Changing a nanobody at its interface with a DUF3168 protein

An isoleucine in one loop of the target, a DUF3168 domain-containing protein from Actinomycetaceae, meets the starting nanobody's framework and each of its binding loops, CDR1, CDR2 and CDR3. Every structure and change in binding described here is a prediction, and nothing has been measured.

Target sequence: MAGRFPDALDAIEHILAGLVATVRWMPAQLDVLPVAHIRRRSGQSPTVTWQRTVRVQVDVYGQDRDATELVAEQVRDRLENHGGPHITPAGVIDRITVDLEPADTPFIADDLSLITLTVSAVCRATH

Starting nanobody: EVQLVESGGGLVQAGGSLRLSCVASGIDISDNVMAWYRQPPGNERDWVATIVARSTFYADSVKGRFTVSRDNAKNTLYLQMNSLEPEDTATYYCWDVQGNIWGQGTLVTVSS

Predicted complex (target, then binder):
């Protein structure tokens, strides 16, 4: 039977719930920090009939650089460190691997820090 | 091919205004962190302004005088510079932070 793949971004929002405010669209104002902005990146792996890999960039914004780095590492750990698949209301993600570890970006503004990581989410089709 | 091209620089009297444009091609800048930097003659490149979504951030030296904005339909970043001072004389560069792409720069000269 044909299956449907989960929305990887919806699933990741659920996985990060309670750790950091996570958005697919940046808010008009950056009033609440820290916030994680998630989006798909080009270069997805080819889809086989029952499995798809989605690359996701996670941009963690915060005021204090050290605190922002800590949140980014917590995000990294929440996404990768598991004893099994991520089971979410948006679907099941079999595995998340870190492609690019949390890394500093150059200076972007006074009192605003950005730490970026990239992950691959292995999604499985369901009925 | 990815490019950022600045324009709108020139010679202007102190107290005047200029509007710089940075047109992007090969990428869509609407979701990216975009910034303006400037390099005064003989000096290092200094941060001027940054836009994240619709939130804007400014160096203290330009607050209240400069406004950064973007027009997503035109894939263009703007810098409106008002009440220009001789110390604003510099080559102005736009920067796509996520893509790590810089423009070639546009020269602004403010005479007293």

Numbering runs sequentially along each chain, without an antibody scheme. Each mutant is made from, and compared with, the best design so far, called the working design.

Problem. What follows from changing the binder's arginine 54 to glutamate, in CDR2?

Solution. Predicted affinity increases, and this mutant becomes the working design. Like the arginine, Glu54 rests against the target's Ala28, but their backbones now share a hydrogen bond. Elsewhere, binder Gln98 gains a hydrogen bond to target Asp59. Both bonds may contribute.

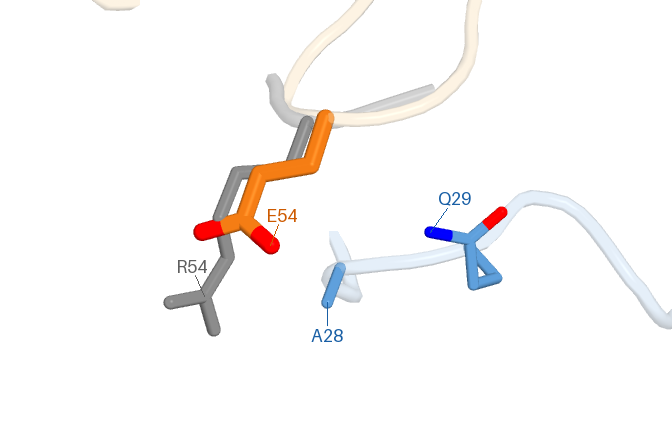
Arginine 54 (gray) to glutamate (orange), with target Ala28 and Gln29 in blue. The close-ups each come from a single predicted structure, whose polar contacts are dashed; the text counts only contacts that most of the models share.

Problem. How does aspartate 31 to asparagine, in CDR1, fare?

Solution. It comes out behind in the prediction, so Asp31 stays. Both residues hydrogen-bond through their backbone to target Arg39, but the asparagine gives up the contact with target His37, a possible cost in this setting.

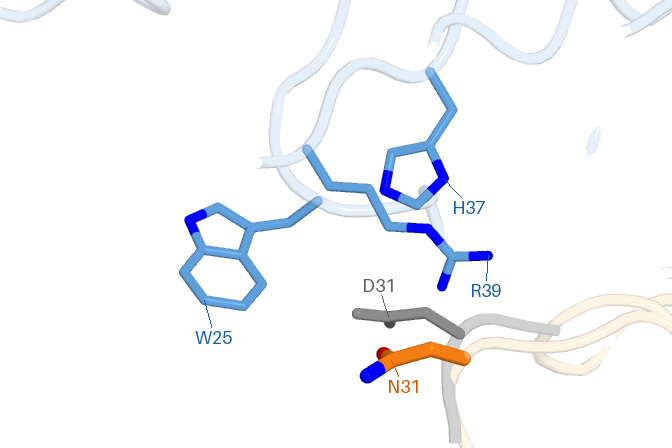
Aspartate 31 to asparagine, with target Trp25, His37 and Arg39.

Problem. What if glutamate 54 to lysine and serine 55 to aspartate, in CDR2, join valine 97 to glutamate in CDR3?

Solution. The combination is computed to be strongly unfavorable and is dropped. It has no reliable modelled placement, leaving only the old contacts as clues. Binder Ser55 hydrogen-bonds to target Ala28, Gln29 and Leu30, while binder Val97 touches the nonpolar target Ile108. Charge may suit neither spot, but no single change can be blamed.

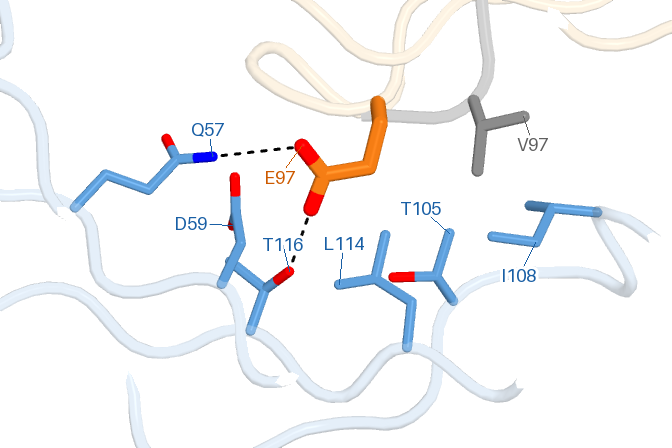
Valine 97 to glutamate, with target Thr105, Ile108 and Leu114.

Problem. What comes of aspartate 31 to tyrosine, together with the CDR2 changes threonine 50 to isoleucine and glutamate 54 to aspartate?

Solution. Predicted affinity decreases sharply, and the working design stands. The mutant's position is uncertain. Binder Thr50 had a hydrogen bond to the backbone of target Ile108, so losing its hydroxyl is one possible cause among several.

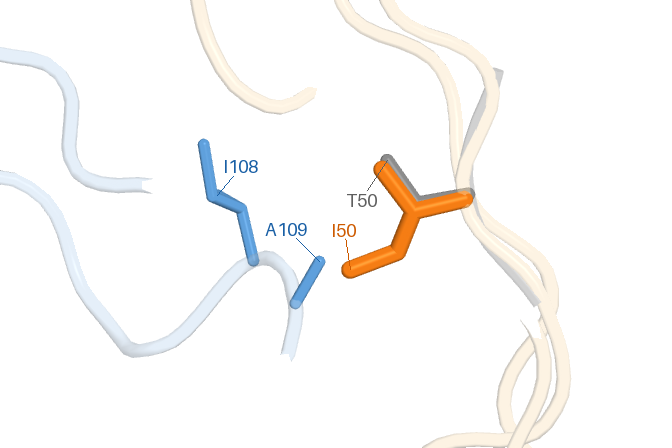
Threonine 50 to isoleucine, laid onto the earlier design's pose, with target Ile108 and Ala109.

Problem. What is the effect of asparagine 32 to tyrosine, in CDR1?

Solution. The mutant is far inferior by the score and is set aside. Asn32 hydrogen-bonds to target Arg39, whereas the tyrosine only grazes target Arg39 and Arg41. The bonds from binder Glu54 to target Ala28 and binder Gln98 to target Tyr61 also vanish, suggesting that the bulky ring disturbs the wider fit.

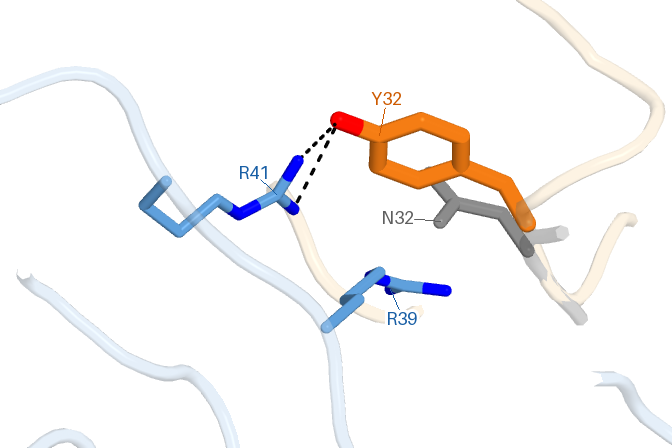
Asparagine 32 to tyrosine, with target Arg39 and Arg41.

Problem. How do aspartate 31 to phenylalanine, glutamate 54 to aspartate and, in CDR3, glutamine 98 to serine fare together?

Solution. They come out far behind in the prediction, and none is kept. No dependable complex emerges. Serine may be too short to replace Gln98's hydrogen bonds to target Asp59 and Tyr61, though the other changes could matter as much.

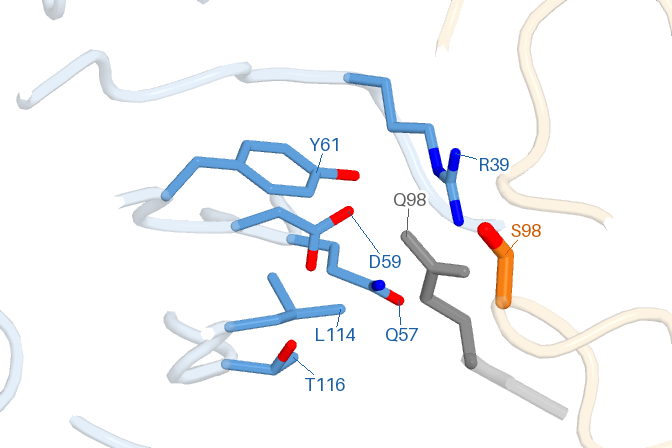
Glutamine 98 to serine, with target Gln57, Asp59 and Tyr61.

Problem. What does tryptophan 95 to glutamate, in CDR3, do?

Solution. The change is computed to be unfavorable, so Trp95 remains. Its broad ring lies against target Pro106 and Ile108, while glutamate finds no lasting partner. Binder Thr50 picks up a contact with target Ala109, but binder Tyr37, Trp47 and Gln98 lose their respective hydrogen bonds to target Phe107, Ile108 and Tyr61. The ring probably helps seat this whole surface.

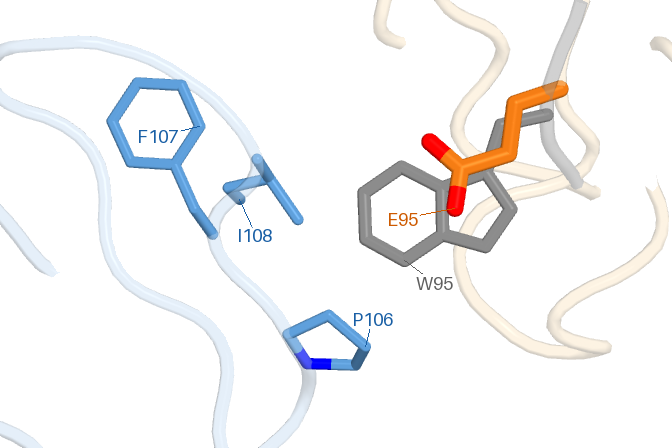
Tryptophan 95 to glutamate, with target Pro106, Phe107 and Ile108.

Problem. What happens with glutamine 98 to glutamate?

Solution. Predicted affinity decreases steeply, and Gln98 is retained. The mutant cannot be placed with confidence. The change keeps the side chain's size but replaces a hydrogen-bond donor with a negative charge, which target Asp59 would plausibly repel.

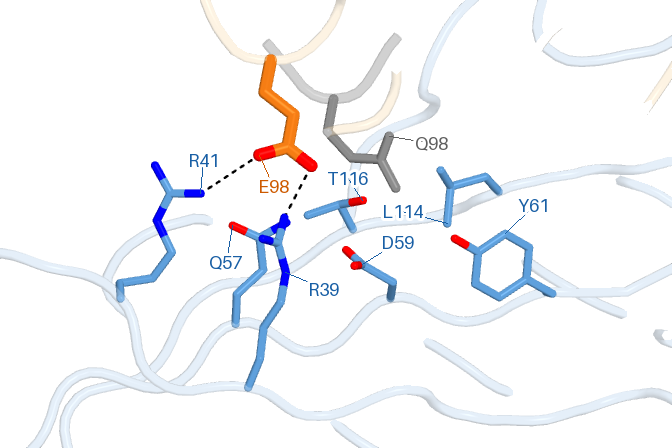
Glutamine 98 to glutamate, with target Arg39, Asp59 and Tyr61.

Problem. What results from alanine 53 to leucine, in CDR2, with glutamate 54 to histidine and glutamine 98 to methionine?

Solution. This set is much inferior by the score and is discarded. Its binding geometry is unresolved. Leucine might crowd target Met26, Pro27 and Ala28, which Ala53 just brushes, and methionine lacks the amide that bonds to target Asp59 and Tyr61. These effects cannot be separated.

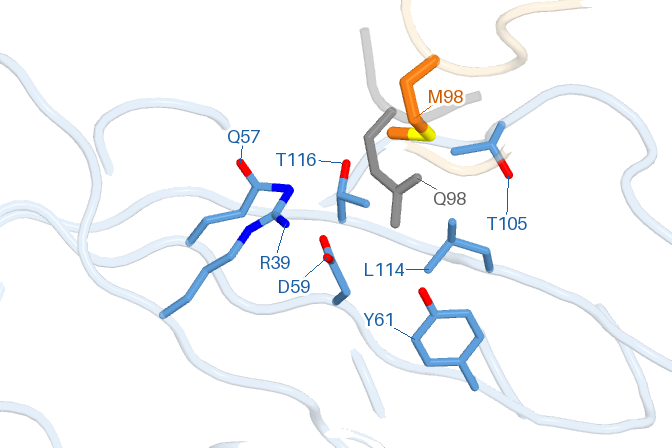
Glutamine 98 to methionine, with target Asp59, Tyr61 and Leu114.

Problem. How does glutamate 54 to isoleucine compare?

Solution. It comes out behind in the prediction and is not kept. Isoleucine still touches target Ala28, but the backbone hydrogen bond is gone, and a nonpolar side chain apparently does not compensate.

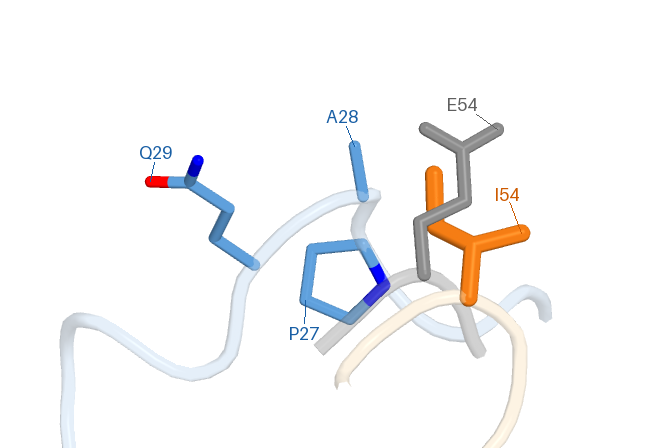
Glutamate 54 to isoleucine, with target Pro27, Ala28 and Gln29.

Problem. What about glutamate 54 to serine?

Solution. Predicted affinity decreases, so Glu54 stays. Small, polar serine also touches target Ala28 without the backbone bond. Glutamate may favor a loop shape that permits this bond, although the contacts do not show how.

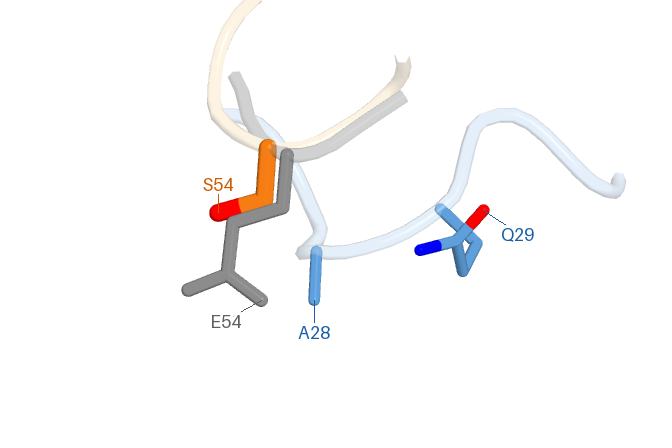
Glutamate 54 to serine, with target Ala28 and Gln29.

Problem. Where does glutamate 54 to proline lead?

Solution. It is computed to be highly unfavorable and is dropped. Proline lies against target Met26, Pro27 and Ala28, but the backbone bond is lost. Binder Val52 loses its packing against target Leu30, binder Ser55 its hydrogen bond to that residue, and binder Trp95 its contact with target Ile108. Proline's rigid backbone may distort CDR2.

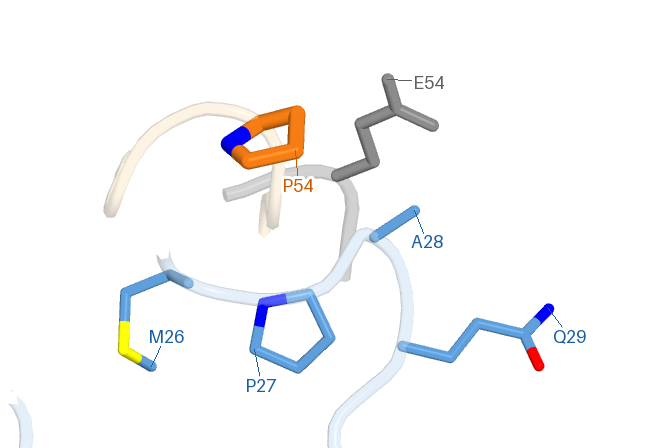
Glutamate 54 to proline, with target Met26, Pro27 and Ala28.

Problem. What if aspartate 31 to tyrosine and alanine 53 to leucine accompany phenylalanine 57 to leucine, in CDR2?

Solution. The mutant falls far behind in the prediction, leaving the working design unchanged. It gives no trustworthy structure to inspect. Two side chains grow, and the ring that lay on target Ala109 and Leu112 disappears, but which change matters is unknown.

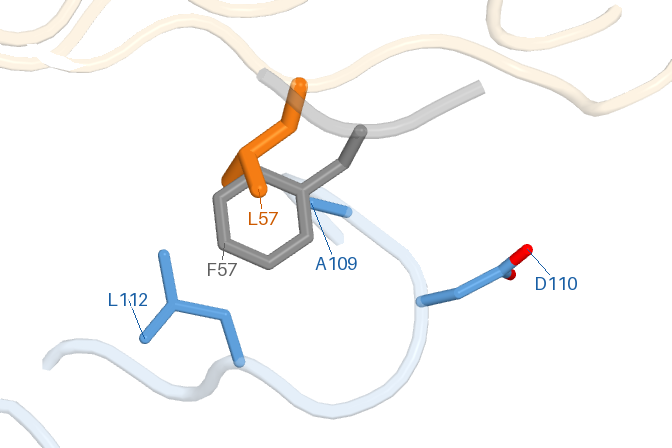
Phenylalanine 57 to leucine, with target Ala109, Asp110 and Leu112.

Problem. How do threonine 50 to glutamine, glutamate 54 to leucine and valine 97 to methionine perform?

Solution. Together they are far inferior by the score, and none carries forward. The bound arrangement is again uncertain. Binder Thr50 and Val97 both touch target Ile108, where longer side chains may not fit, though losing Glu54 could also contribute.

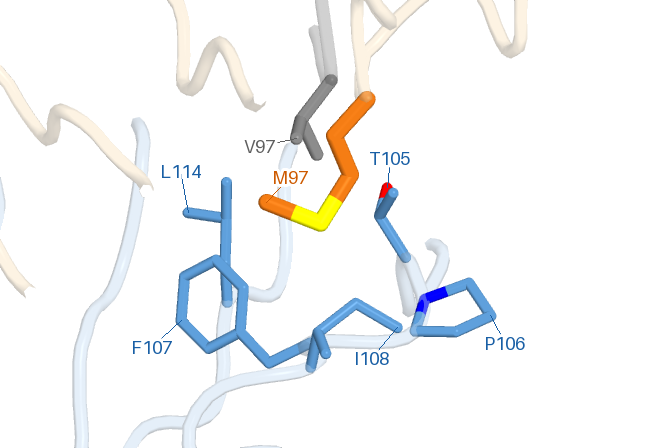
Valine 97 to methionine, with target Pro106, Ile108 and Leu114.

Problem. What follows from valine 33 to alanine, in CDR1, with phenylalanine 57 to arginine and glutamine 98 to asparagine?

Solution. Predicted affinity increases, and all three changes enter the working design. Arg57 keeps the contact with target Ala109 and trades target Leu112 for a salt bridge to target Asp111. The shorter Asn98 preserves the hydrogen bonds to target Asp59 and Tyr61 and also nestles against that aspartate. Ala33 still touches target Tyr61 but no longer reaches target Ile108.

Elsewhere, binder Trp95 and Val97 gain contacts with target Thr105 and Leu114 respectively, while binder Ser55 loses its bond to target Leu30. The new charge pair is a plausible reason for the gain, but no mutant isolates it.

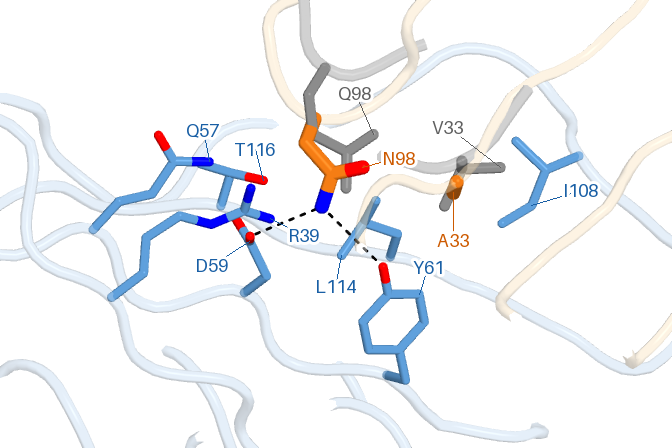
Glutamine 98 to asparagine and valine 33 to alanine, with target Asp59, Tyr61 and Ile108.

Problem. What comes of glutamate 54 to isoleucine, arginine 57 to phenylalanine and asparagine 98 to glutamate?

Solution. The set is computed to be strongly unfavorable and is not adopted. Ile54 lacks the backbone bond to target Ala28, and Phe57 exchanges the salt bridge for contact with target Leu112. Glu98 bonds to target Tyr61 and pairs with target Arg39, but sits close to the negative target Asp59. Binder Asp31, Ala33 and Trp95 also lose contacts. Repulsion would fit the earlier glutamate result at 98, though all three changes may share the cost.

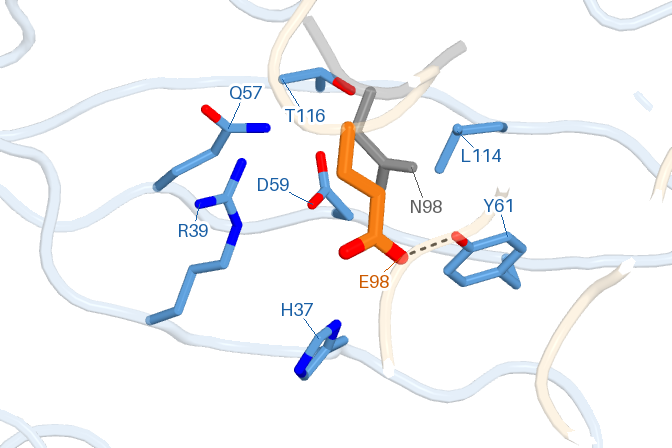
Asparagine 98 to glutamate, with target Arg39, Asp59 and Tyr61.

Problem. How does aspartate 31 to asparagine fare in the present working design?

Solution. It comes out ahead in the prediction and is kept. Where Asp31 simply touches target His37, Asn31 hydrogen-bonds to it and to the backbones of target Arg24 and Met26. It also lies against target Trp25 and bonds through its own backbone to target Arg39.

Binder Val52 and Asn98 gain contacts with target Met26 and Arg39 respectively. In exchange, binder Ala33, Trp95 and Val97 lose some packing, and binder Asp60 approaches the like-charged target Asp110. This same change was unfavorable earlier, so the intervening changes probably position the amide where it can use its ability to donate hydrogen bonds.

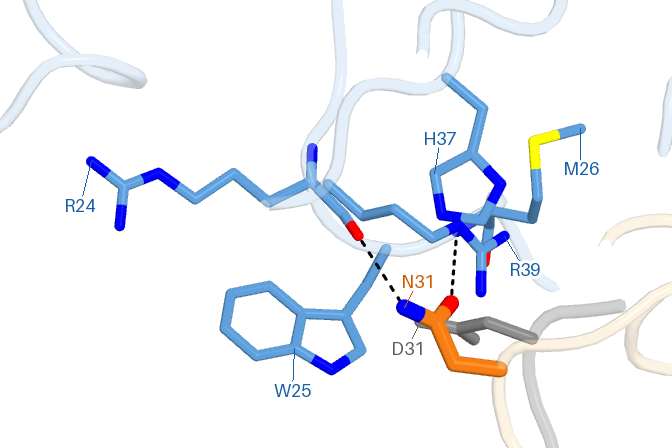
Aspartate 31 to asparagine, with target Arg24, Trp25, Met26, His37 and Arg39.

This mutant is the best design overall, far ahead of the start in predicted affinity and with a confidently modelled interface. It carries Asn31, Ala33, Glu54, Arg57 and Asn98.

Final sequence: EVQLVESGGGLVQAGGSLRLSCVASGIDISNNAMAWYRQPPGNERDWVATIVAESTRYADSVKGRFTVSRDNAKNTLYLQMNSLEPEDTATYYCWDVNGNIWGQGTLVTVSS

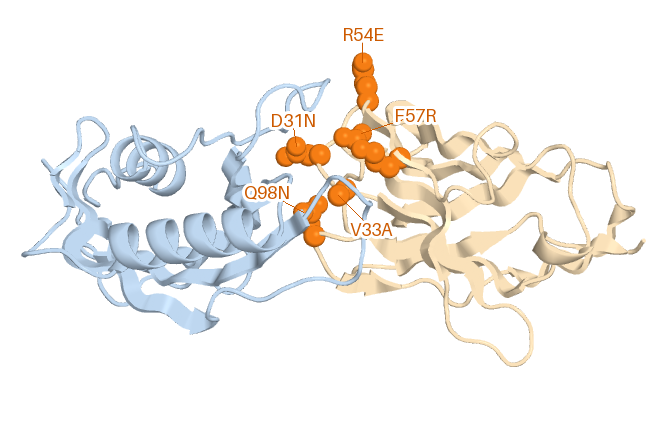
The whole final complex, with the target pale blue, the binder pale orange and side chains that differ from the start as orange spheres.

The predictions favor a binder that surrounds the target's Ile108 loop with aromatic rings at Trp47 and Trp95 and compact side chains at Thr50 and Val97, while binder Tyr37, Trp47 and Thr50 hydrogen-bond to that loop's backbone. Facing the target's strands, they favor neutral amides: Asn32 for target Arg39, asparagine or glutamine at 98 for target Asp59 and Tyr61, and Asn31 for target His37 once the other retained changes are present. In CDR2 they favor Glu54, with its backbone bond to target Ala28, and possibly a positive charge at 57 opposite target Asp111. They argue against a negative charge at binder positions 95 or 98, tyrosine at 32 and proline at 54.